Designing a nanobody against phosphoribosyl-AMP cyclohydrolase

A site that mixes exposed charges, greasy side chains and open backbone poses a chemical problem: a binder must cover the nonpolar parts without stranding polar groups away from water. This one, on phosphoribosyl-AMP cyclohydrolase from Thermodesulfobacteriaceae, spans the end of a helix and its neighbouring strands and loops. Every structure and outcome here is a computed prediction, untested by experiment.

Target sequence: MTYSPNFEKGNGLVPAIIQDYQTGKILMLGFLNKLAWEKTLETGLVHFYSRTRDKLWLKGETSGHYLVLKEIYVDCDEDTLLFKVEPKGPVCHEGYMSCFYRKLENGKLKIVEKKLYHPEEVYGKA

Starting nanobody: QVQLVESGGGLVQAEGSLRLSCLVSGDVYTLYGMGWYRQAPGKQREFVARIIFGDIIEYADSVRGRFTISKDNSKKTLYLQMGSLQPEDTAVYYCRLRIPGDYWGQGTQVTVSS

Co-folded model of the target and the binder:
């Protein structure tokens, strides 16, 4: 009934680029399996699939920094998604708004974003 | 905190109509994934209808064509318009917000007399 991207082409996974709906900032990339896709559509909140843990996770389930879905775009091969979202807080679990907080300059990684929170304060000690 | 309050239930004759409302209060991110469920005496709670992203609507087969779900984002309210009611539609009707928490209303009784 509902459209579905080509999970078979990607061995059960489709990547999604996450973009701030208001600012246009690229926030992260994550992977969805079919269940994550279905839960994302069902709830309007972005869900991902973790290959290392073989499990669904709701982005922001621990931090409260959910990604509220606004628009979905699909690439020409139907194997890559773009989610435009309203983030409910900093997206990167390292404490930055974006997971792309380091720029490669002169062969080295340079932090180019402001740290907005300490992960220990949100996720606790592990 | 999220609270869900159903209203609009009552006693109605067969073939009649009712409109249920579910007012959502608290920190709610989206009305998508909200839905209606019902529980008749001695039966398990069953799915009735829900709205998912893109305003796509899913109905249980038993109510398709007779019930209409809708929402009003500005009023934070979910509706269920029930038409052509039959005695087997008698149940307590609950609204639900599944994620990020799993919230249920207290329910509203619908009784359809023959």
């Amino acid at each position: 009934m509902t459209y579905s991207p080509n999970f078979e082409k990607g061995n059960g996974l489709v990547p999604a680029i996450i973009q701030d709906y208001q600012t246009g900032k690229i926030l992260m990339l994550g992977f969805l399996n079919k269940l994550a896709w279905e839960k994302t559509l069902e709830t309007g909140l972005v869900h991902f699939y973790s290959r290392t843990r073989d499990k669904l996770w709701l982005k922001g389930e621990t931090s409260g920094h959910y990604l509220v879905l606004k628009e979905i775009y699909v690439d020409c091969d139907e194997d890559t998604l773009l989610f435009k979202v309203e983030p409910k807080g900093p997206v990167c679990h390292e404490g930055y708004m974006s997971c792309f907080y380091r720029k490669l300059e002169n062969g080295k990684l340079k932090i180019v974003e402001k740290k907005l929170y300490h992960p220990e304060e949100v996720y606790g000690k592990a | 905190q999220v609270q869900l309050v159903e209203s609009g239930g009552g006693l109605v004759q067969a073939e009649g109509s009712l409109r249920l409302s579910c007012l959502v209060s608290g920190d709610v991110y989206t009305l998508y994934g909200m839905g209606w469920y019902r529980q008749a005496p001695g039966k398990q709670r069953e799915f009735v209808a829900r709205i998912i992203f893109g305003d796509i609507i899913e109905y249980a087969d038993s109510v398709r064509g007779r019930f209409t779900i809708s929402k009003d984002n500005s009023k934070k309210t979910l509706y269920l318009q029930m038409g052509s009611l039959q005695p087997e539609d008698t149940a307590v009707y609950y609204c639900r917000l599944r994620i990020p928490g799993d919230y249920w209303g207290q329910g509203t009784q619908v009784t359809v007399s023959s």

Numbering runs sequentially along each chain, without an antibody scheme. At the start, the binder's CDR1 loop lays Tyr29 against target Tyr66, Val68 and Lys88, while binder Gly33 shares a backbone hydrogen bond with target Glu42. Binder Arg50 in CDR2 and Arg98 in CDR3 form salt bridges to that same glutamate, and binder Phe53 rests on a largely nonpolar patch nearby.

Each candidate makes substitutions in the binder and is compared with the reference, the best design so far, beginning with the starting nanobody.

1. Tyr32Met/Gly33Asp/Phe53Trp is predicted to be severely damaging. In the reference, Tyr32 covers target Gly44, and Gly33 and Phe53 make backbone hydrogen bonds to target Glu42 and Leu41, respectively. The candidate has no reliable placement on the target. Adding an acid beside Glu42 is a plausible cause, though losing one ring and enlarging another could also contribute.

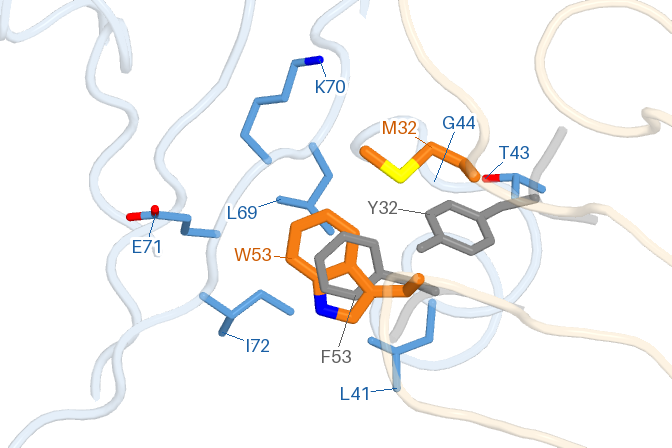
Phe53Trp and Tyr32Met near target Leu41, Gly44 and Ile72, with old side chains in gray, new ones in orange and target residues in blue. These views use one predicted model apiece and draw its polar contacts as dashes; the text follows the consensus of the predictions, so the two can differ.

2. Tyr29Glu/Thr30Val gives a predicted loss. These CDR1 positions previously lay against target Tyr66, Val68 and Lys88 (Tyr29) and Leu45 (Thr30), but the new pose is uncertain. Glutamate might seem a partner for Lys88, yet it gives up a broad aromatic face, while valine removes a hydroxyl. Either could matter.

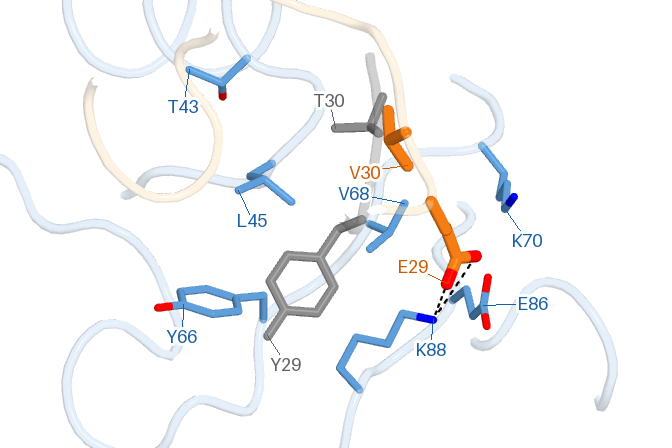
Tyr29Glu and Thr30Val beside target Leu45, Tyr66, Val68 and Lys88.

3. Tyr29Arg/Arg98Gln/Pro100Ala is expected to be a much weaker binder. It puts a positive charge near target Lys88, removes Arg98's salt bridge to target Glu42, and trims the proline touching target Tyr66. No dependable pose emerges to help separate these effects.

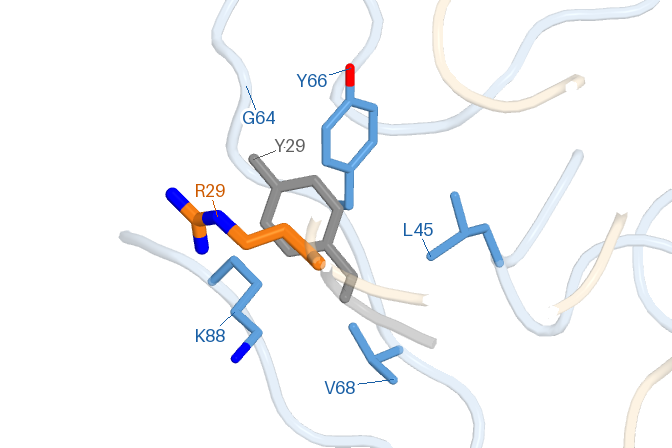
Tyr29Arg near target Tyr66, Val68 and Lys88.

4. Arg50Pro/Arg98Gly is predicted to be damaging. Both arginines paired with target Glu42, and neither replacement keeps a consistent hold on the target. A new contact between binder Ile56 and target Thr2 does not make up the difference. Leaving the glutamate without these positive partners is the likely cost, although proline may also distort CDR2.

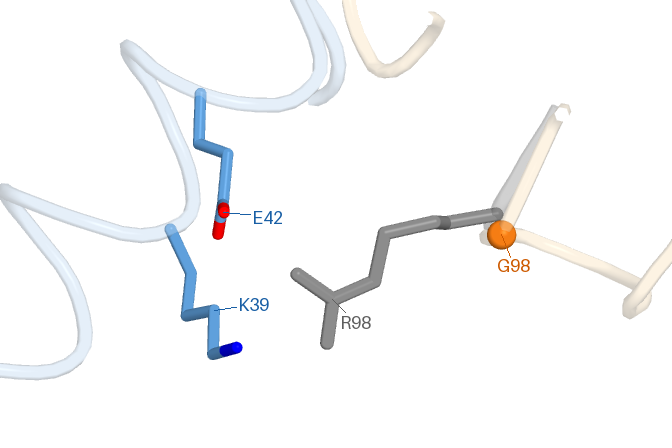
Arg98Gly near target Lys39 and Glu42.

5. Tyr32Phe/Ile56Val is predicted to be tolerated, with no clear change, so the reference stays. Phenylalanine covers target Gly44 as tyrosine did, suggesting that the hydroxyl is dispensable. Glycine has no side chain, which lets a flat ring approach the backbone closely. In CDR2, valine gives up only a marginal touch on target Thr2.

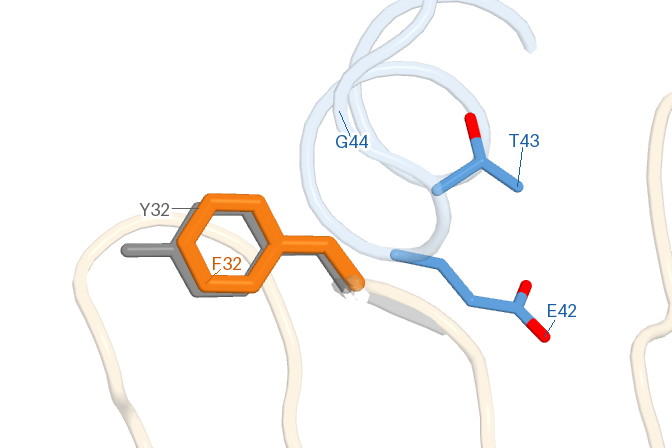
Tyr32Phe beside target Glu42, Thr43 and Gly44.

6. Ile99Asp/Pro100Ala brings a predicted gain and becomes the reference. In CDR3, Ile99 leaned on target Thr43 and Leu58, whereas Asp99 only grazes Thr43 and Leu45. Ala100 keeps the contact with target Tyr66. Elsewhere, binder Glu58 gains a hydrogen bond to target Thr2, and Arg98 settles against target Glu42. The loop may sit more comfortably, since the substituted side chains themselves add no obvious grip.

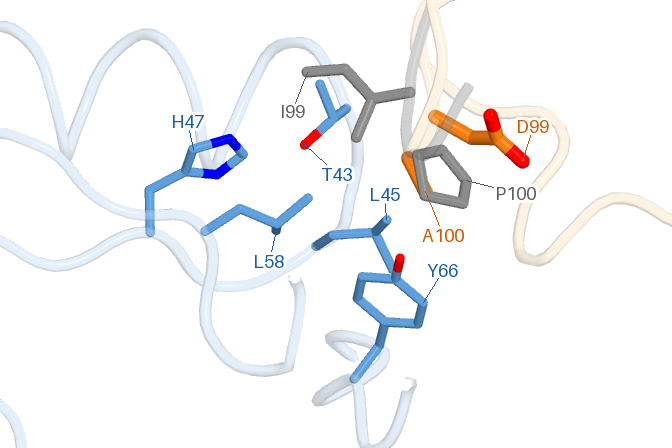
Ile99Asp and Pro100Ala with target Thr43, Leu45, Leu58 and Tyr66.

7. Val28Ile/Thr30Ser/Arg98Ala is predicted to be advantageous, and all three substitutions are carried forward. Ala98 still touches target Glu42 but loses both the salt bridge and the proximity of a positive charge to target Lys39. Binder Arg96 now pairs with Glu42, though it too lies near Lys39. Ser30 keeps the hydrogen bond that Thr30 makes in the reference to the backbone of target Thr43, while letting go of Leu45. Position 28 has no lasting contact before or after. The arginine handover is a possible explanation, but it is not tested alone.

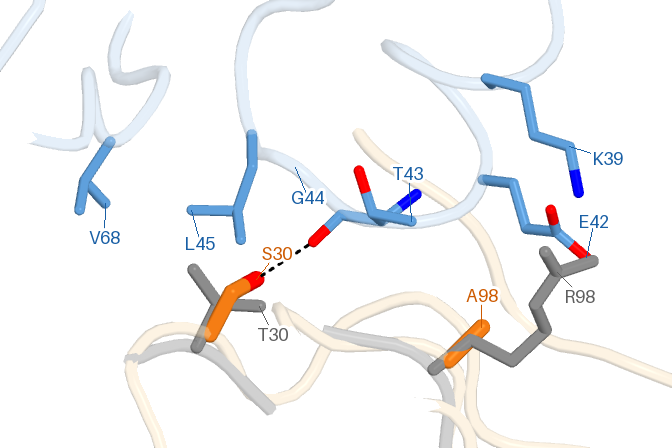
Thr30Ser and Arg98Ala near target Lys39, Glu42, Thr43 and Leu45.

8. With Tyr32Leu/Ala100Gly, the predicted loss is large. The ring over target Gly44 and the methyl group against target Tyr66 both go, and the pose becomes unreliable. Alongside the methionine and phenylalanine variants, this hints that position 32 prefers an aromatic face. Glycine could also make CDR3 too flexible.

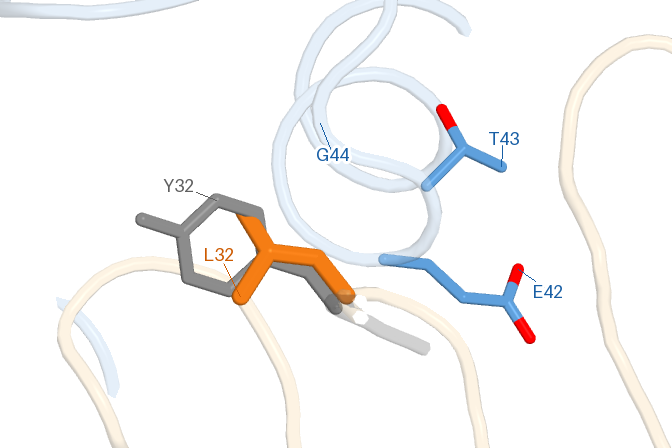
Tyr32Leu beside target Glu42, Thr43 and Gly44.

9. Phe53Trp/Ala100Tyr is expected to be a weaker binder. Trp53 retains the backbone bond to target Leu41 and the contacts with Leu41, Leu69 and Ile72. It trades Lys70 for Gly44 and Glu71, and adds a hydrogen bond to the backbone of Leu69. Tyr100 touches target Tyr66, as alanine did. These contacts do not explain the loss, a reminder that a busier interface need not be a better one.

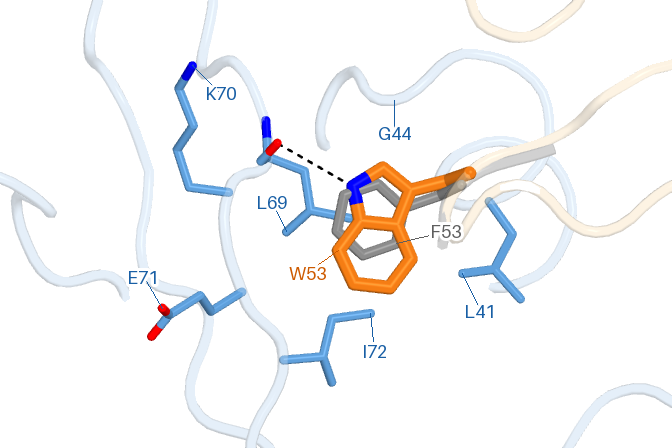
Phe53Trp among target Leu41, Gly44, Leu69, Glu71 and Ile72.

10. Tyr29Arg/Asp99Asn is predicted to be strongly damaging. Arg29 still reaches target Leu45 and Tyr66 but loses tyrosine's contact with Lys88, perhaps because like charges repel. Asn99 brushes target Thr43, Leu45 and now Leu58. Both substitutions make the binder more positive, which may suit a lysine-bearing site poorly.

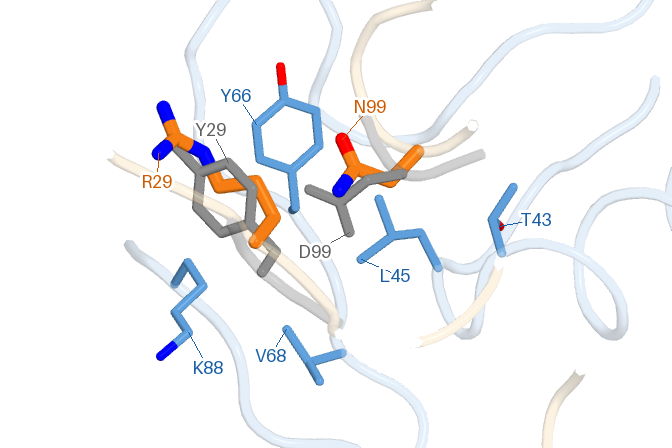
Tyr29Arg and Asp99Asn with target Thr43, Leu45, Tyr66 and Lys88.

11. A large predicted loss follows Tyr29Phe/Arg96Ser/Ala100Glu. Serine cannot replace Arg96's salt bridge to target Glu42, and glutamate puts a charge where alanine met target Tyr66. With no trustworthy pose and such substantial changes in CDR3, the candidate says little about whether Tyr29 needs its hydroxyl.

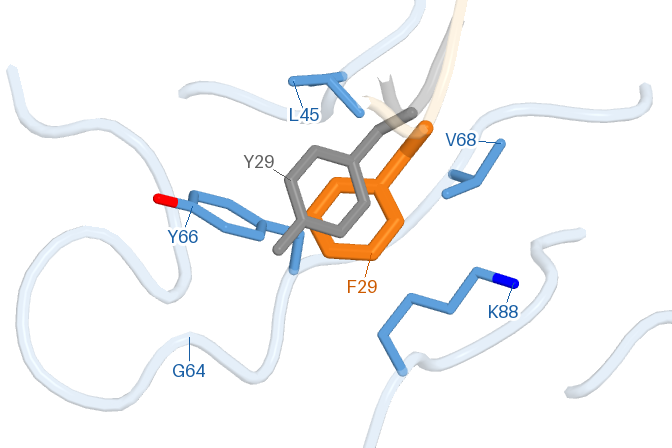
Tyr29Phe near target Leu45, Tyr66 and Lys88.

12. Tyr29Ile/Asp99His comes out as a predicted loss. Ile29 keeps target Tyr66 but no longer reaches Leu45 or Lys88. His99 rests on Leu45, which aspartate only skimmed, and binder Tyr32 and Phe53 pick up target Thr43 and Gly44, respectively. These additions apparently cannot offset the shorter reach at 29, the missing charge at 99, or both.

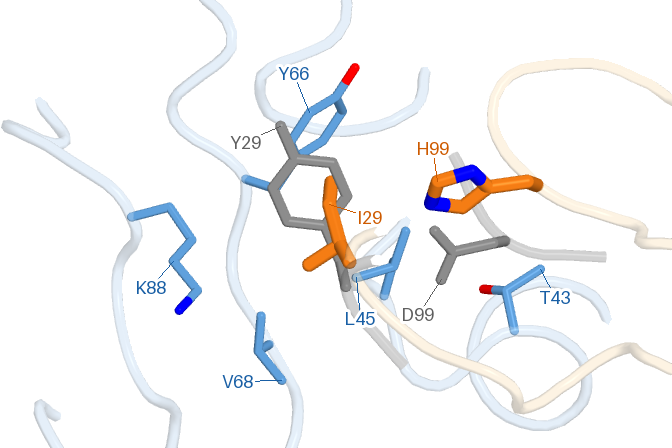
Tyr29Ile and Asp99His near target Thr43, Leu45, Tyr66 and Lys88.

13. Leu31Phe/Ala98Pro is expected to be a stronger binder and becomes the reference. Pro98 lies against target Glu42, as alanine did, and position 31 in CDR1 has no stable target contact with either side chain. The additions appear nearby, where binder Ser30 meets target Leu45 and Tyr32 meets target Thr43. Proline may stiffen CDR3, or phenylalanine may support CDR1, so the benefit could come from loop shape.

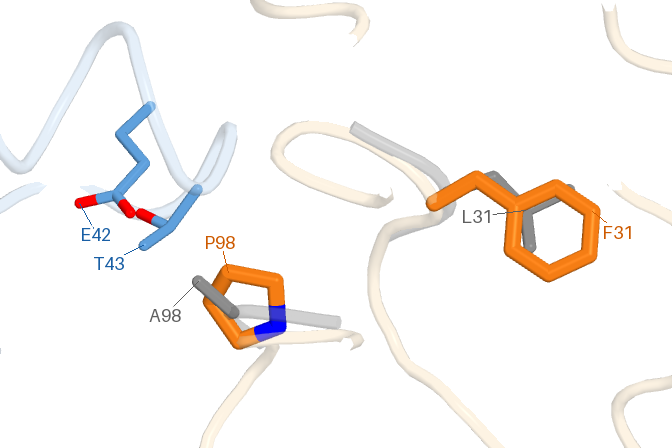
Ala98Pro and Leu31Phe near target Glu42 and Thr43.

14. Ile52Glu/Pro98Leu is predicted to be very damaging. Both original side chains sit against target Glu42, and no convincing pose survives their replacement. Glutamate at 52 in CDR2 would bring two negative charges together, while leucine would remove proline's backbone constraint.

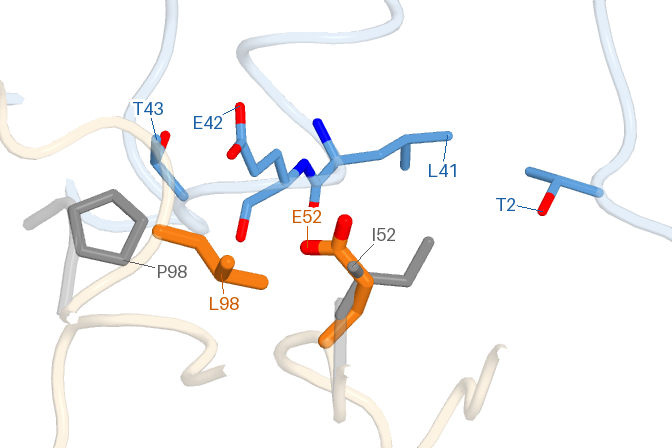
Ile52Glu and Pro98Leu near target Leu41, Glu42 and Thr43, with the variant laid onto the reference pose.

15. For Ser30Thr/Pro98Asp/Ala100Pro, the predicted loss is steep, and the placement is uncertain. Ser30 was bonded to the backbone of target Thr43, and Ala100 touched target Tyr66. Threonine and proline made those same contacts in earlier designs, so suspicion falls on the aspartate introduced beside target Glu42. Prolines can behave differently in an altered loop, however, so Pro100 may share the blame.

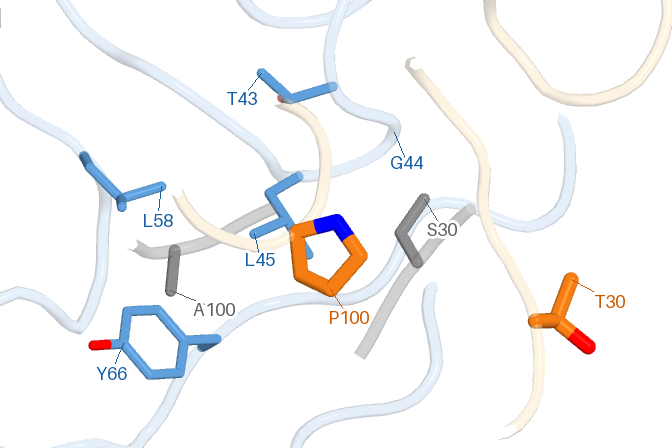
Ser30Thr and Ala100Pro near target Thr43, Leu45 and Tyr66, overlaid on the reference pose.

16. Tyr29Ala/Ile52Val/Pro98Glu is expected to be a far weaker binder. Alanine removes the ring that touched target Tyr66 and Lys88, valine shortens a side chain lying on target Glu42, and Glu98 adds a like charge beside that residue. Any of these could account for the lack of a credible pose.

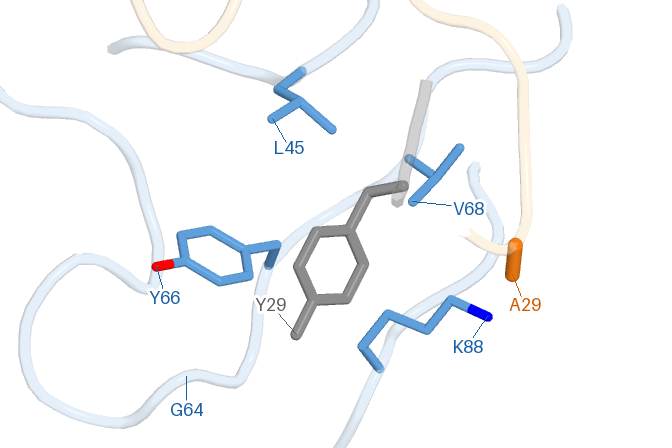
Tyr29Ala near target Tyr66, Val68 and Lys88, superimposed on the reference pose.

17. Pro98Glu/Ala100Pro yields a large predicted loss. The reference's contacts with target Glu42 and Tyr66 give way to an unresolved placement, even with CDR1 and CDR2 unchanged. Repulsion from Glu42 would fit every candidate with an acid at 98, though shifting the proline along CDR3 may also hurt.

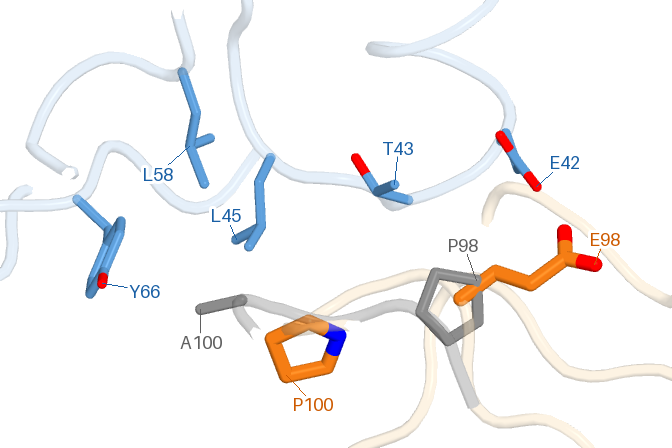
Ala100Pro and Pro98Glu near target Glu42, Thr43 and Tyr66, with the variant placed on the reference pose.

The best design overall is candidate 13, which carries Val28Ile/Thr30Ser/Leu31Phe/Arg98Pro/Ile99Asp/Pro100Ala relative to the start. It is expected to be a much stronger binder than the starting nanobody, and its interface is predicted with confidence.

Final nanobody: QVQLVESGGGLVQAEGSLRLSCLVSGDIYSFYGMGWYRQAPGKQREFVARIIFGDIIEYADSVRGRFTISKDNSKKTLYLQMGSLQPEDTAVYYCRLPDAGDYWGQGTQVTVSS

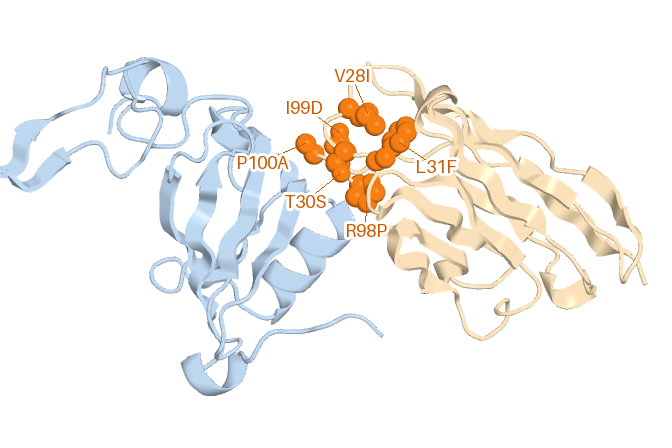
The whole final complex, with the target in pale blue, the binder in pale orange and side chains that differ from the start as orange spheres.

The predictions favor a binder organized around target Glu42. Binder Arg50 and Arg96 supply its salt bridges, Ile52 and a compact Pro98 flank it, and Gly33 bonds to its backbone. On either side along the target chain, binder Phe53 bonds to the backbone of Leu41, and the hydroxyl of binder Ser30 to that of Thr43.

Around this polar centre they favor aromatic rings: binder Tyr29 against target Tyr66 and Lys88, tyrosine or phenylalanine at 32 over target Gly44, and Phe53 on target Leu41, Leu69, Lys70 and Ile72. In CDR3 they favor a small Ala100 against target Tyr66, preceded by Asp99, whose role the contacts leave unclear.

The changes to avoid are acids at binder positions 33, 52 and 98, stripping Glu42 of its arginine partners, removing the rings at 29 or 32, and enlarging Phe53 to tryptophan. Because the substitutions always come in groups, these preferences are inferred from patterns across candidates.